# Tuning a minibinder against a Halanaerobium YlbF family regulator

Target, a YlbF family regulator from Halanaerobium (possibly one domain of it): MTKVIKKAEKLGDALVDSEQFQEMVQAENTLDADKEASKLVEKVERLQHQIDADRANDELKKEMAELQKKIWSTPKTKQYLQKQQKFSKLMKKVNDVLMNAMQPDHAQSGHDHSGHGHAHNHDHGDHGCCSGGGGCC

Starting binder: SEKEEIFRRYESAMQAAKRRARRRFRREGFPAGLAYIEENRDLRKRFMRLLAKVASPRELAEAALTDYLSFPLLIKSSRRELEAQ

Backbone model:
């Protein structure tokens, strides 16, 4: 248990020290310091709430499409989205590594010779949000 | 499709929550940032329940792991910035 937690802490350190994370944070700080660029992002968030409450309103959806075009044509918001995408890709790779290591076939063929047999225990996927995020409720 | 729309809404909501949390940490201090994360907990749980209805087990596990890691990373980064002052 202590060794697993120490490894998880080192992974967290590596993630926050990564170029992808640091560049995303720097782009967010730059965005946040620019009131007009920050207002664009806040407008997208407000409009999304309006769309969720009135999904039959095509004018709101048209307005969102125009706002998204402006978001992608505005340097600071575009930069942030691109850096966010780079970090998201890194996170997907980390998730893939962890998920593959916990697959029954990988664990079974790797080092699992302790008498669990050749059972493919795959229940980890059935409890996705429950075991990682605090439960299915 | 409905699945793609639910994932899109989830990802948008999580990015907004992370951005707002970071702004609270920087502008209003550590307690305000933590309070915002707690305020969003029920919404995040609701999205995870929606995803569980449409996502494959692997997709759900990936989303849950990403959510589980993202906010602690924000807290860790914010703490390092404070300690570097």
């Amino acid at each position: 248990m202590t060794k697993v937690i120490k490894k998880a802490e080192k992974l967290g350190d590596a993630l926050v020290d990564s170029e992808q994370f640091q560049e995303m944070v720097q782009a967010e700080n730059t965005l946040d310091a620019d009131k007009e660029a920050s207002k664009l992002v806040e407008k997208v968030e407000r409009l999304q709430h309006q769309i969720d409450a009135d999904r039959a309103n095509d004018e709101l959806k048209k307005e969102m499409a125009e706002l998204q075009k402006k978001i992608w044509s505005t340097p600071k918001t575009k930069q942030y989205l691109q850096k966010q995408q780079k970090f998201s890709k890194l996170m997907k790779k980390v998730n893939d590594v962890l998920m593959n290591a916990m697959q029954p076939d990988h664990a079974q063929s790797g080092h699992d010779h302790s008498g669990h047999g050749h059972a493919h225990n795959h229940d980890h996927g059935d409890h996705g949000c429950c075991s990682g995020g605090g439960g299915c409720c | 499709s409905e699945k793609e729309e639910i994932f899109r809404r989830y990802e948008s909501a999580m990015q907004a929550a992370k951005r707002r949390a970071r702004r609270r940490f920087r502008r209003e201090g550590f307690p305000a940032g933590l309070a915002y994360i707690e305020e969003n907990r029920d919404l995040r749980k609701r999205f995870m329940r929606l995803l569980a209805k449409v996502a494959s087990p692997r997709e759900l596990a990936e989303a849950a792991l990403t959510d589980y890691l993202s906010f602690p990373l924000l807290i860790k980064s914010s703490r390092r910035e404070l300690e570097a002052q």

All structures and binding changes here come from a computer model assessing predicted interfaces, not from measurements.

## 1. K18→M, R27→E, K76→Y

Binder K18 and R27 only grazed target E28 and D32, while K76 lay against target G12, D13 and V16, forming a salt bridge with D13. This variant probably bound the target about equally well, so the starting design remained the baseline.

M18 and E27 made no lasting contacts. Y76 covered the same patch and hydrogen-bonded to D13, which may have compensated for the lost salt bridge.

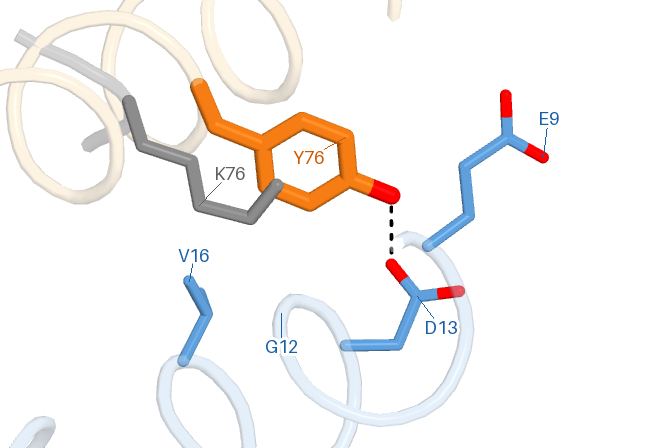
K76→Y beside target E9, G12, D13 and V16, with the old side chain gray, the new one orange and target residues blue. Only one of the repeated predictions is pictured each time, with dashes for its possible hydrogen bonds; some don't hold up in repeat predictions, and the text doesn't count them.

## 2. R58→Y, L73→W

Binder R58 paired with target D96 and touched M99 and N100. L73 sat against target G12, L15, V16 and F21. With these substitutions, predicted affinity fell, and the baseline stayed.

The model could not place the candidate reliably. Tryptophan may have been too bulky for that patch, or losing the D96 salt bridge may have mattered.

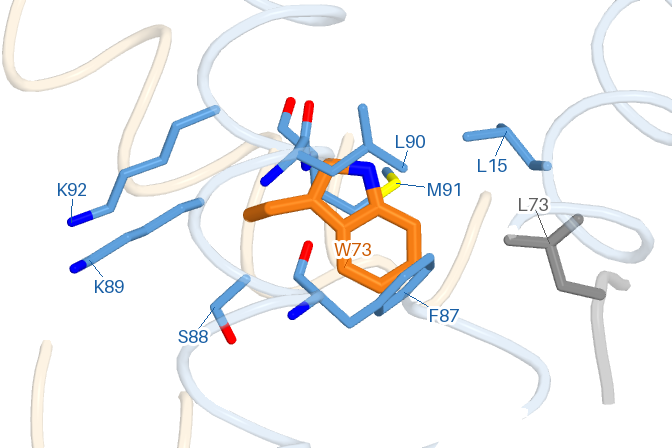
L73→W overlaid on the baseline pose, near target L15, F87 and M91.

## 3. R23→E, P57→D, L65→N

Binder R23 formed salt bridges with target D32 and E42, P57 had no regular partner, and L65 rested on target N95 and L98. The modelled effect was to weaken binding, and the candidate was dropped.

No dependable pose emerged. A glutamate facing two acidic residues is the obvious suspect, though it was not tested alone.

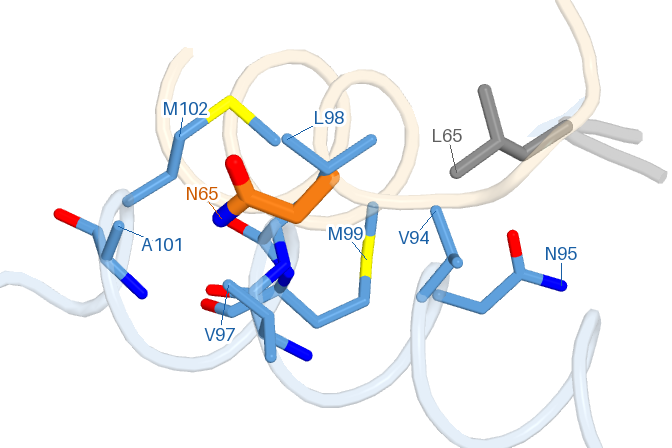
L65→N overlaid on the baseline pose, near target N95, L98 and M99.

## 4. S70→Y, P72→F, L73→A

Binder S70 and P72 had no stable target contacts, whereas L73 touched target G12, L15, V16 and F21. The takeaway was that predicted binding improved, making this the new baseline.

Y70 reached target M24, F87 and M91, F72 covered G12, and A73 kept contact with F21. The pose moved, costing binder R9 its salt bridge to target D52. Two new rings on largely nonpolar surface plausibly outweighed that loss, and removing a proline may also have steadied the helix.

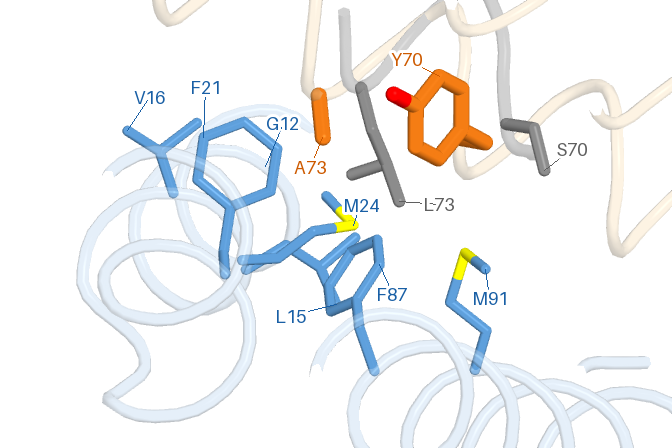
L73→A and S70→Y with target G12, L15, V16, F21, M24, F87 and M91.

## 5. R9→Q, R20→T, R26→Y

Binder R9 lay against the like-charged target R55. R20 paired with target E45, and R26 with D32 while hydrogen-bonding to N29. This variant probably bound far worse, and candidate 4 remained the baseline.

Its placement was uncertain. Removing two salt bridges to the target's acidic face likely cost more than relieving one repulsion could repay.

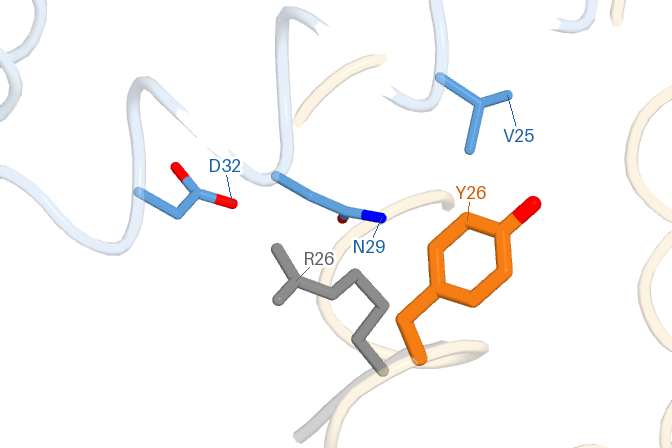
R26→Y near target V25, N29 and D32.

## 6. Q15→K, L65→E, K76→Q

Binder Q15 touched C136 in the target's tail, L65 met target N95 and L98, and K76 still lay over G12 and V16 and paired with D13. With these in the binder, computed affinity dropped sharply, so none was kept.

The model found no convincing arrangement. New charges at 15 and 65 may have been costly to bury, but the three effects could not be separated.

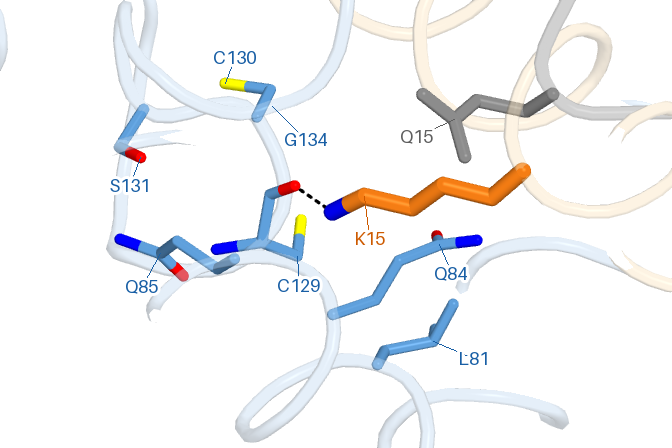
Q15→K near target L81, Q84 and Q85.

## 7. Q15→V, Y70→F, K76→V

Binder Q15 and K76 had the contacts just described, and Y70 sat on target M24, F87 and M91. These substitutions greatly strengthened predicted binding, and the candidate became the baseline.

V15 lay against target Q84, with a backbone hydrogen bond to it, and touched G135. F70 added Q84 and S88 to tyrosine's contacts. V76 kept G12 and V16 but gave up D13, so that salt bridge was apparently dispensable. In the shifted pose, binder R19 traded target E45 for D32 and reached Y80. Less polar side chains probably suited these packing sites, though no single one could take the credit.

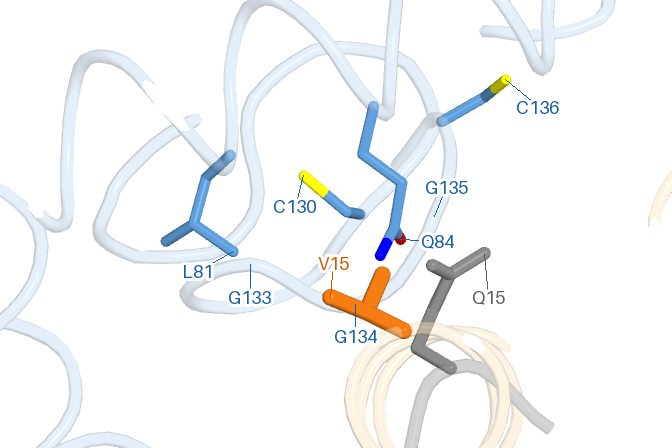
Q15→V with target L81, Q84, G135 and C136.

## 8. A13→K, F70→L

Binder A13 touched target Q48, and F70 spanned target M24, Q84, F87, S88 and M91. Here modelled binding deteriorated, leaving candidate 7 as the baseline.

K13 gained a salt bridge to target D52, and binder K18 gained one to E28, but L70 retained only M91. The V15 backbone hydrogen bond also disappeared. Leucine likely could not cover the ring's footprint, and the extra charge pairs did not make up for it.

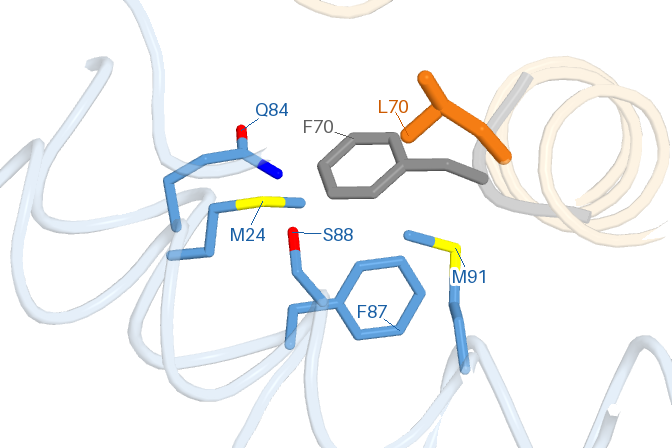
F70→L with target M24, Q84, F87, S88 and M91.

## 9. R8→D, R22→K, E62→D

Binder R8 touched target C137, R22 paired with target E28, and E62 paired with K92 while sitting near the like-charged D96. The variant probably bound much worse and was set aside.

D8 had no lasting partner, while K22 and D62 preserved their salt bridges. The pose shifted, breaking hydrogen bonds from binder V15 and R26 to target Q84 and N29. The local contacts did not explain so large a drop.

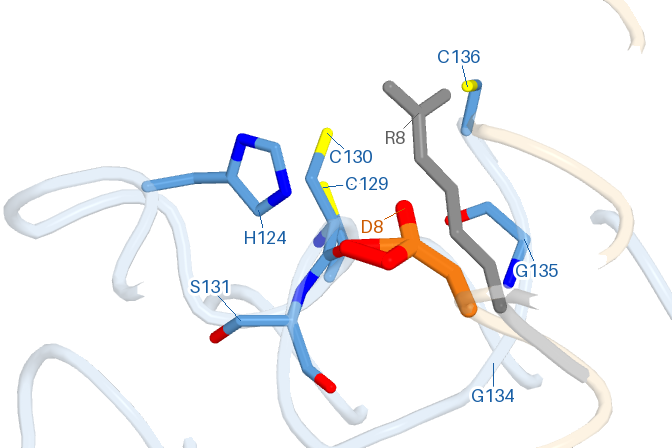
R8→D near target tail residues H124, C129, C130 and C136.

## 10. R8→S, L65→G

Binder R8 rested on target C137, and L65 by now only brushed target N95 and M99. When these went in, predicted affinity rose, giving a new baseline.

S8 had no regular contact, and G65 just skimmed target N95 and G133. The pose moved, but the contacts offered no clear reason for the gain. Neither large side chain seemed necessary in this design.

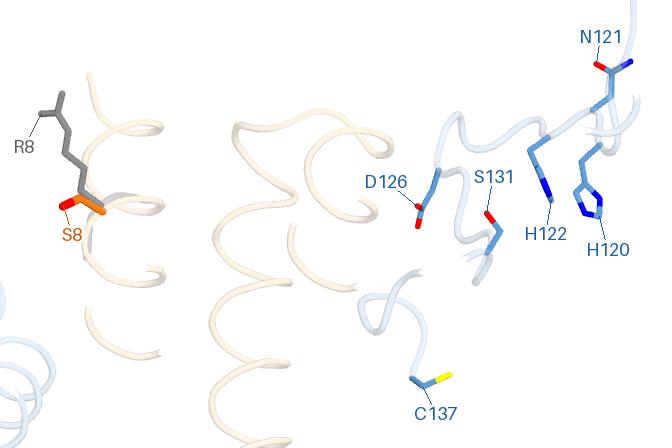
R8→S near target tail residues H120, H122, D126 and C137.

## 11. K18→G, F70→W

Binder K18 leaned on target Q84, next to F70's site on M24, Q84, F87, S88 and M91. The pair weakened computed binding severely, and candidate 10 stayed the baseline.

G18 lost its contact, and W70 kept all its partners except S88. Binder V15 lost its hydrogen bond to target Q84, and F72 lost target L15. The larger ring may have displaced the binder, or glycine may have loosened its first helix.

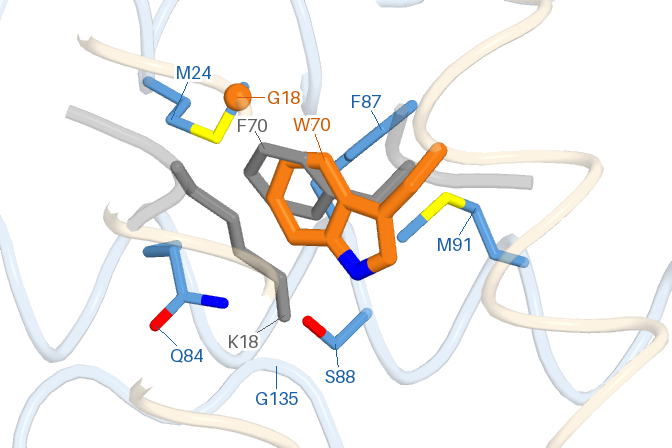
F70→W and K18→G with target M24, Q84, F87, S88 and M91.

## 12. K18→Y, R58→K

Binder K18 contacted target Q84, and R58 lay against target M99. The upshot was poorer predicted binding, so the baseline held.

Y18 only grazed Q84 and S88, and K58 had no stable partner. Binder S12 gained a hydrogen bond to target Q68, but R26 lost its D32 salt bridge. Keeping the charge at 58 did not preserve the contact, perhaps because lysine lacks arginine's reach and flat end group.

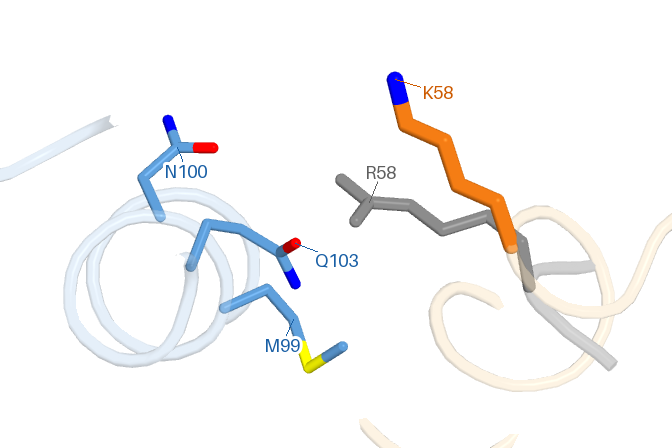
R58→K near target M99, N100 and Q103.

## 13. V15→E, F70→S, F72→L

Binder V15 sat against target Q84, F70 occupied the site around M24, F87 and M91, and F72 covered G12 and L15. This variant probably bound far worse and was not carried forward.

No trustworthy complex was obtained. Removing both rings while putting a charge at 15 likely stripped away much of the nonpolar interface.

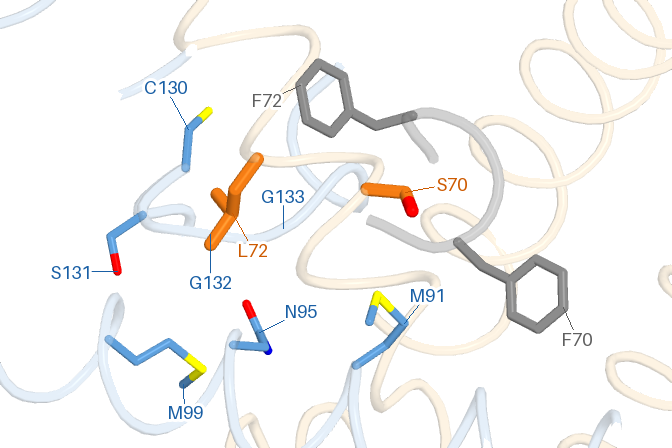
F70→S and F72→L overlaid on the baseline pose, with target M91, N95 and M99.

## 14. R9→H, R20→Y, L69→S

Binder R9 paired with target D52 near R55, R20 paired with E45, and L69 nestled against target M91, V94 and N95. With these substitutions, expected affinity fell steeply, and the baseline was unchanged.

The binding mode was unresolved. Lost salt bridges and lost hydrophobic packing could each have contributed. As in candidate 5, replacing R9 and R20 together accompanied a large loss.

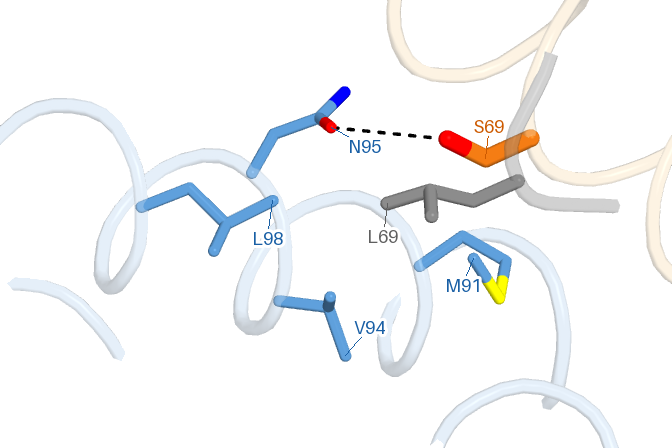
L69→S near target M91, V94, N95 and L98.

## 15. R22→Q, S77→T

Binder R22 lay along target V25 and E28, forming a salt bridge with the latter, and S77 touched target V16 and F21. The change weakened modelled binding, so candidate 10 stood.

Q22 met M24 and E28 and hydrogen-bonded to Y80, while T77 kept only F21. As the pose shifted, binder F70 lost target S88 and M91, and F72 lost L15. That poorer aromatic packing may explain the result.

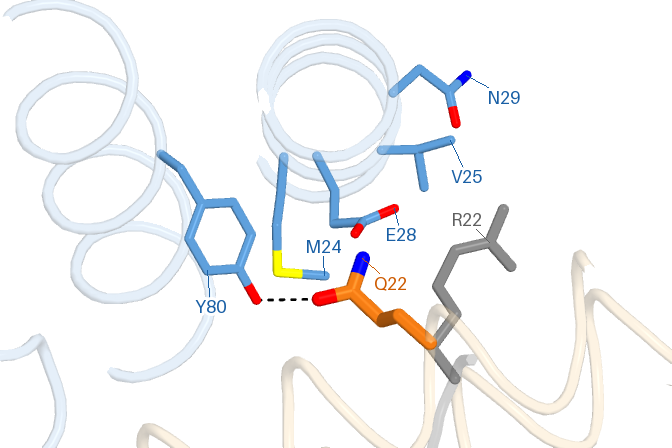
R22→Q with target M24, V25, E28, N29 and Y80.

## 16. R22→Y, E62→S, V76→T

Binder R22 again touched target V25 and paired with E28. E62 rested on target M99 near the like-charged D96, and V76 covered G12 and V16. The takeaway was improved predicted binding, and this became the baseline.

Y22 kept the packing against V25 and E28, while binder R19 picked up a salt bridge to E28. S62 retained M99 and made a backbone hydrogen bond to N95, and T76 kept valine's contacts. Removing the repulsion with D96 while keeping E28 paired may have produced the gain.

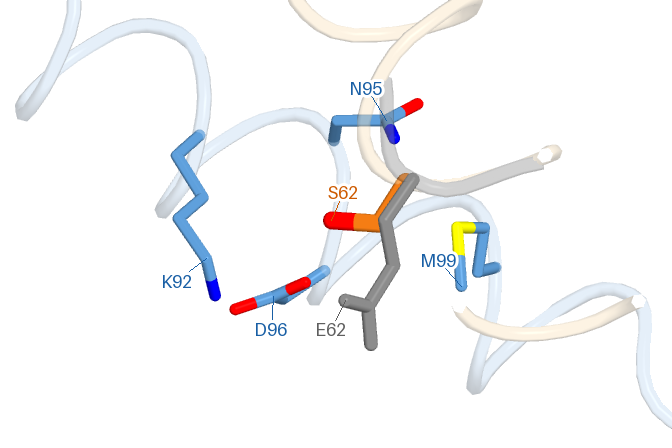
E62→S with target K92, N95, D96 and M99.

## The final design and what the target wants

Candidate 16 was the best overall, with a confidently modelled interface and far stronger predicted binding than the start. It carried R8→S, Q15→V, R22→Y, E62→S, L65→G, S70→F, P72→F, L73→A and K76→T.

Final binder: SEKEEIFSRYESAMVAAKRRAYRRFRREGFPAGLAYIEENRDLRKRFMRLLAKVASPRELASAAGTDYLFFFALITSSRRELEAQ

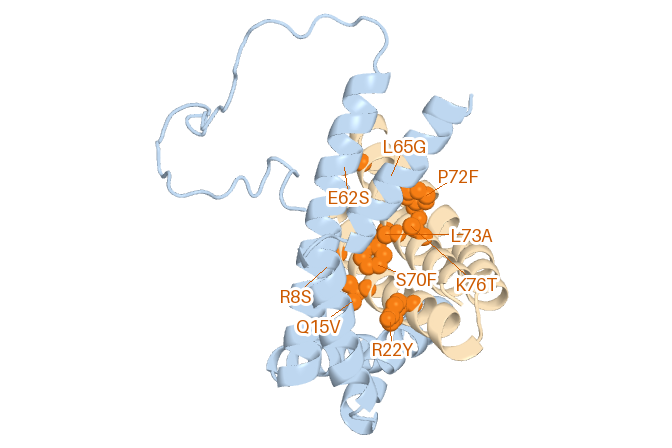
The final complex, with the target pale blue, the binder pale orange and side chains that differ from the start as orange spheres.

Every candidate combined substitutions, so preferences at individual positions are inferences. On the binder's first helix, the predictions favored keeping R19, R20, R23 and R26 against the target's acidic E28, D32, E42 and E45, with R9 reaching D52. Valine at 15 suited the surface around target L81 and Q84, and tyrosine at 22 suited V25 and E28.

On the third helix, they favored nonpolar packing: phenylalanine at 70 against target M24, F87 and M91, another at 72 over G12 and L15, and leucine at 69 against M91 and V94. Alanine at 73 and valine or threonine at 76 fitted alongside. Small neutral residues suited 62 and 65, with R58 retained by target M99 and N100.

The predictions argued against stripping arginines that face the acidic patch, placing acid near target D32, E42 or D96, and charging binder position 15. They also disfavored leucine, serine or tryptophan in place of F70, and new salt bridges gained at the expense of that ring's packing.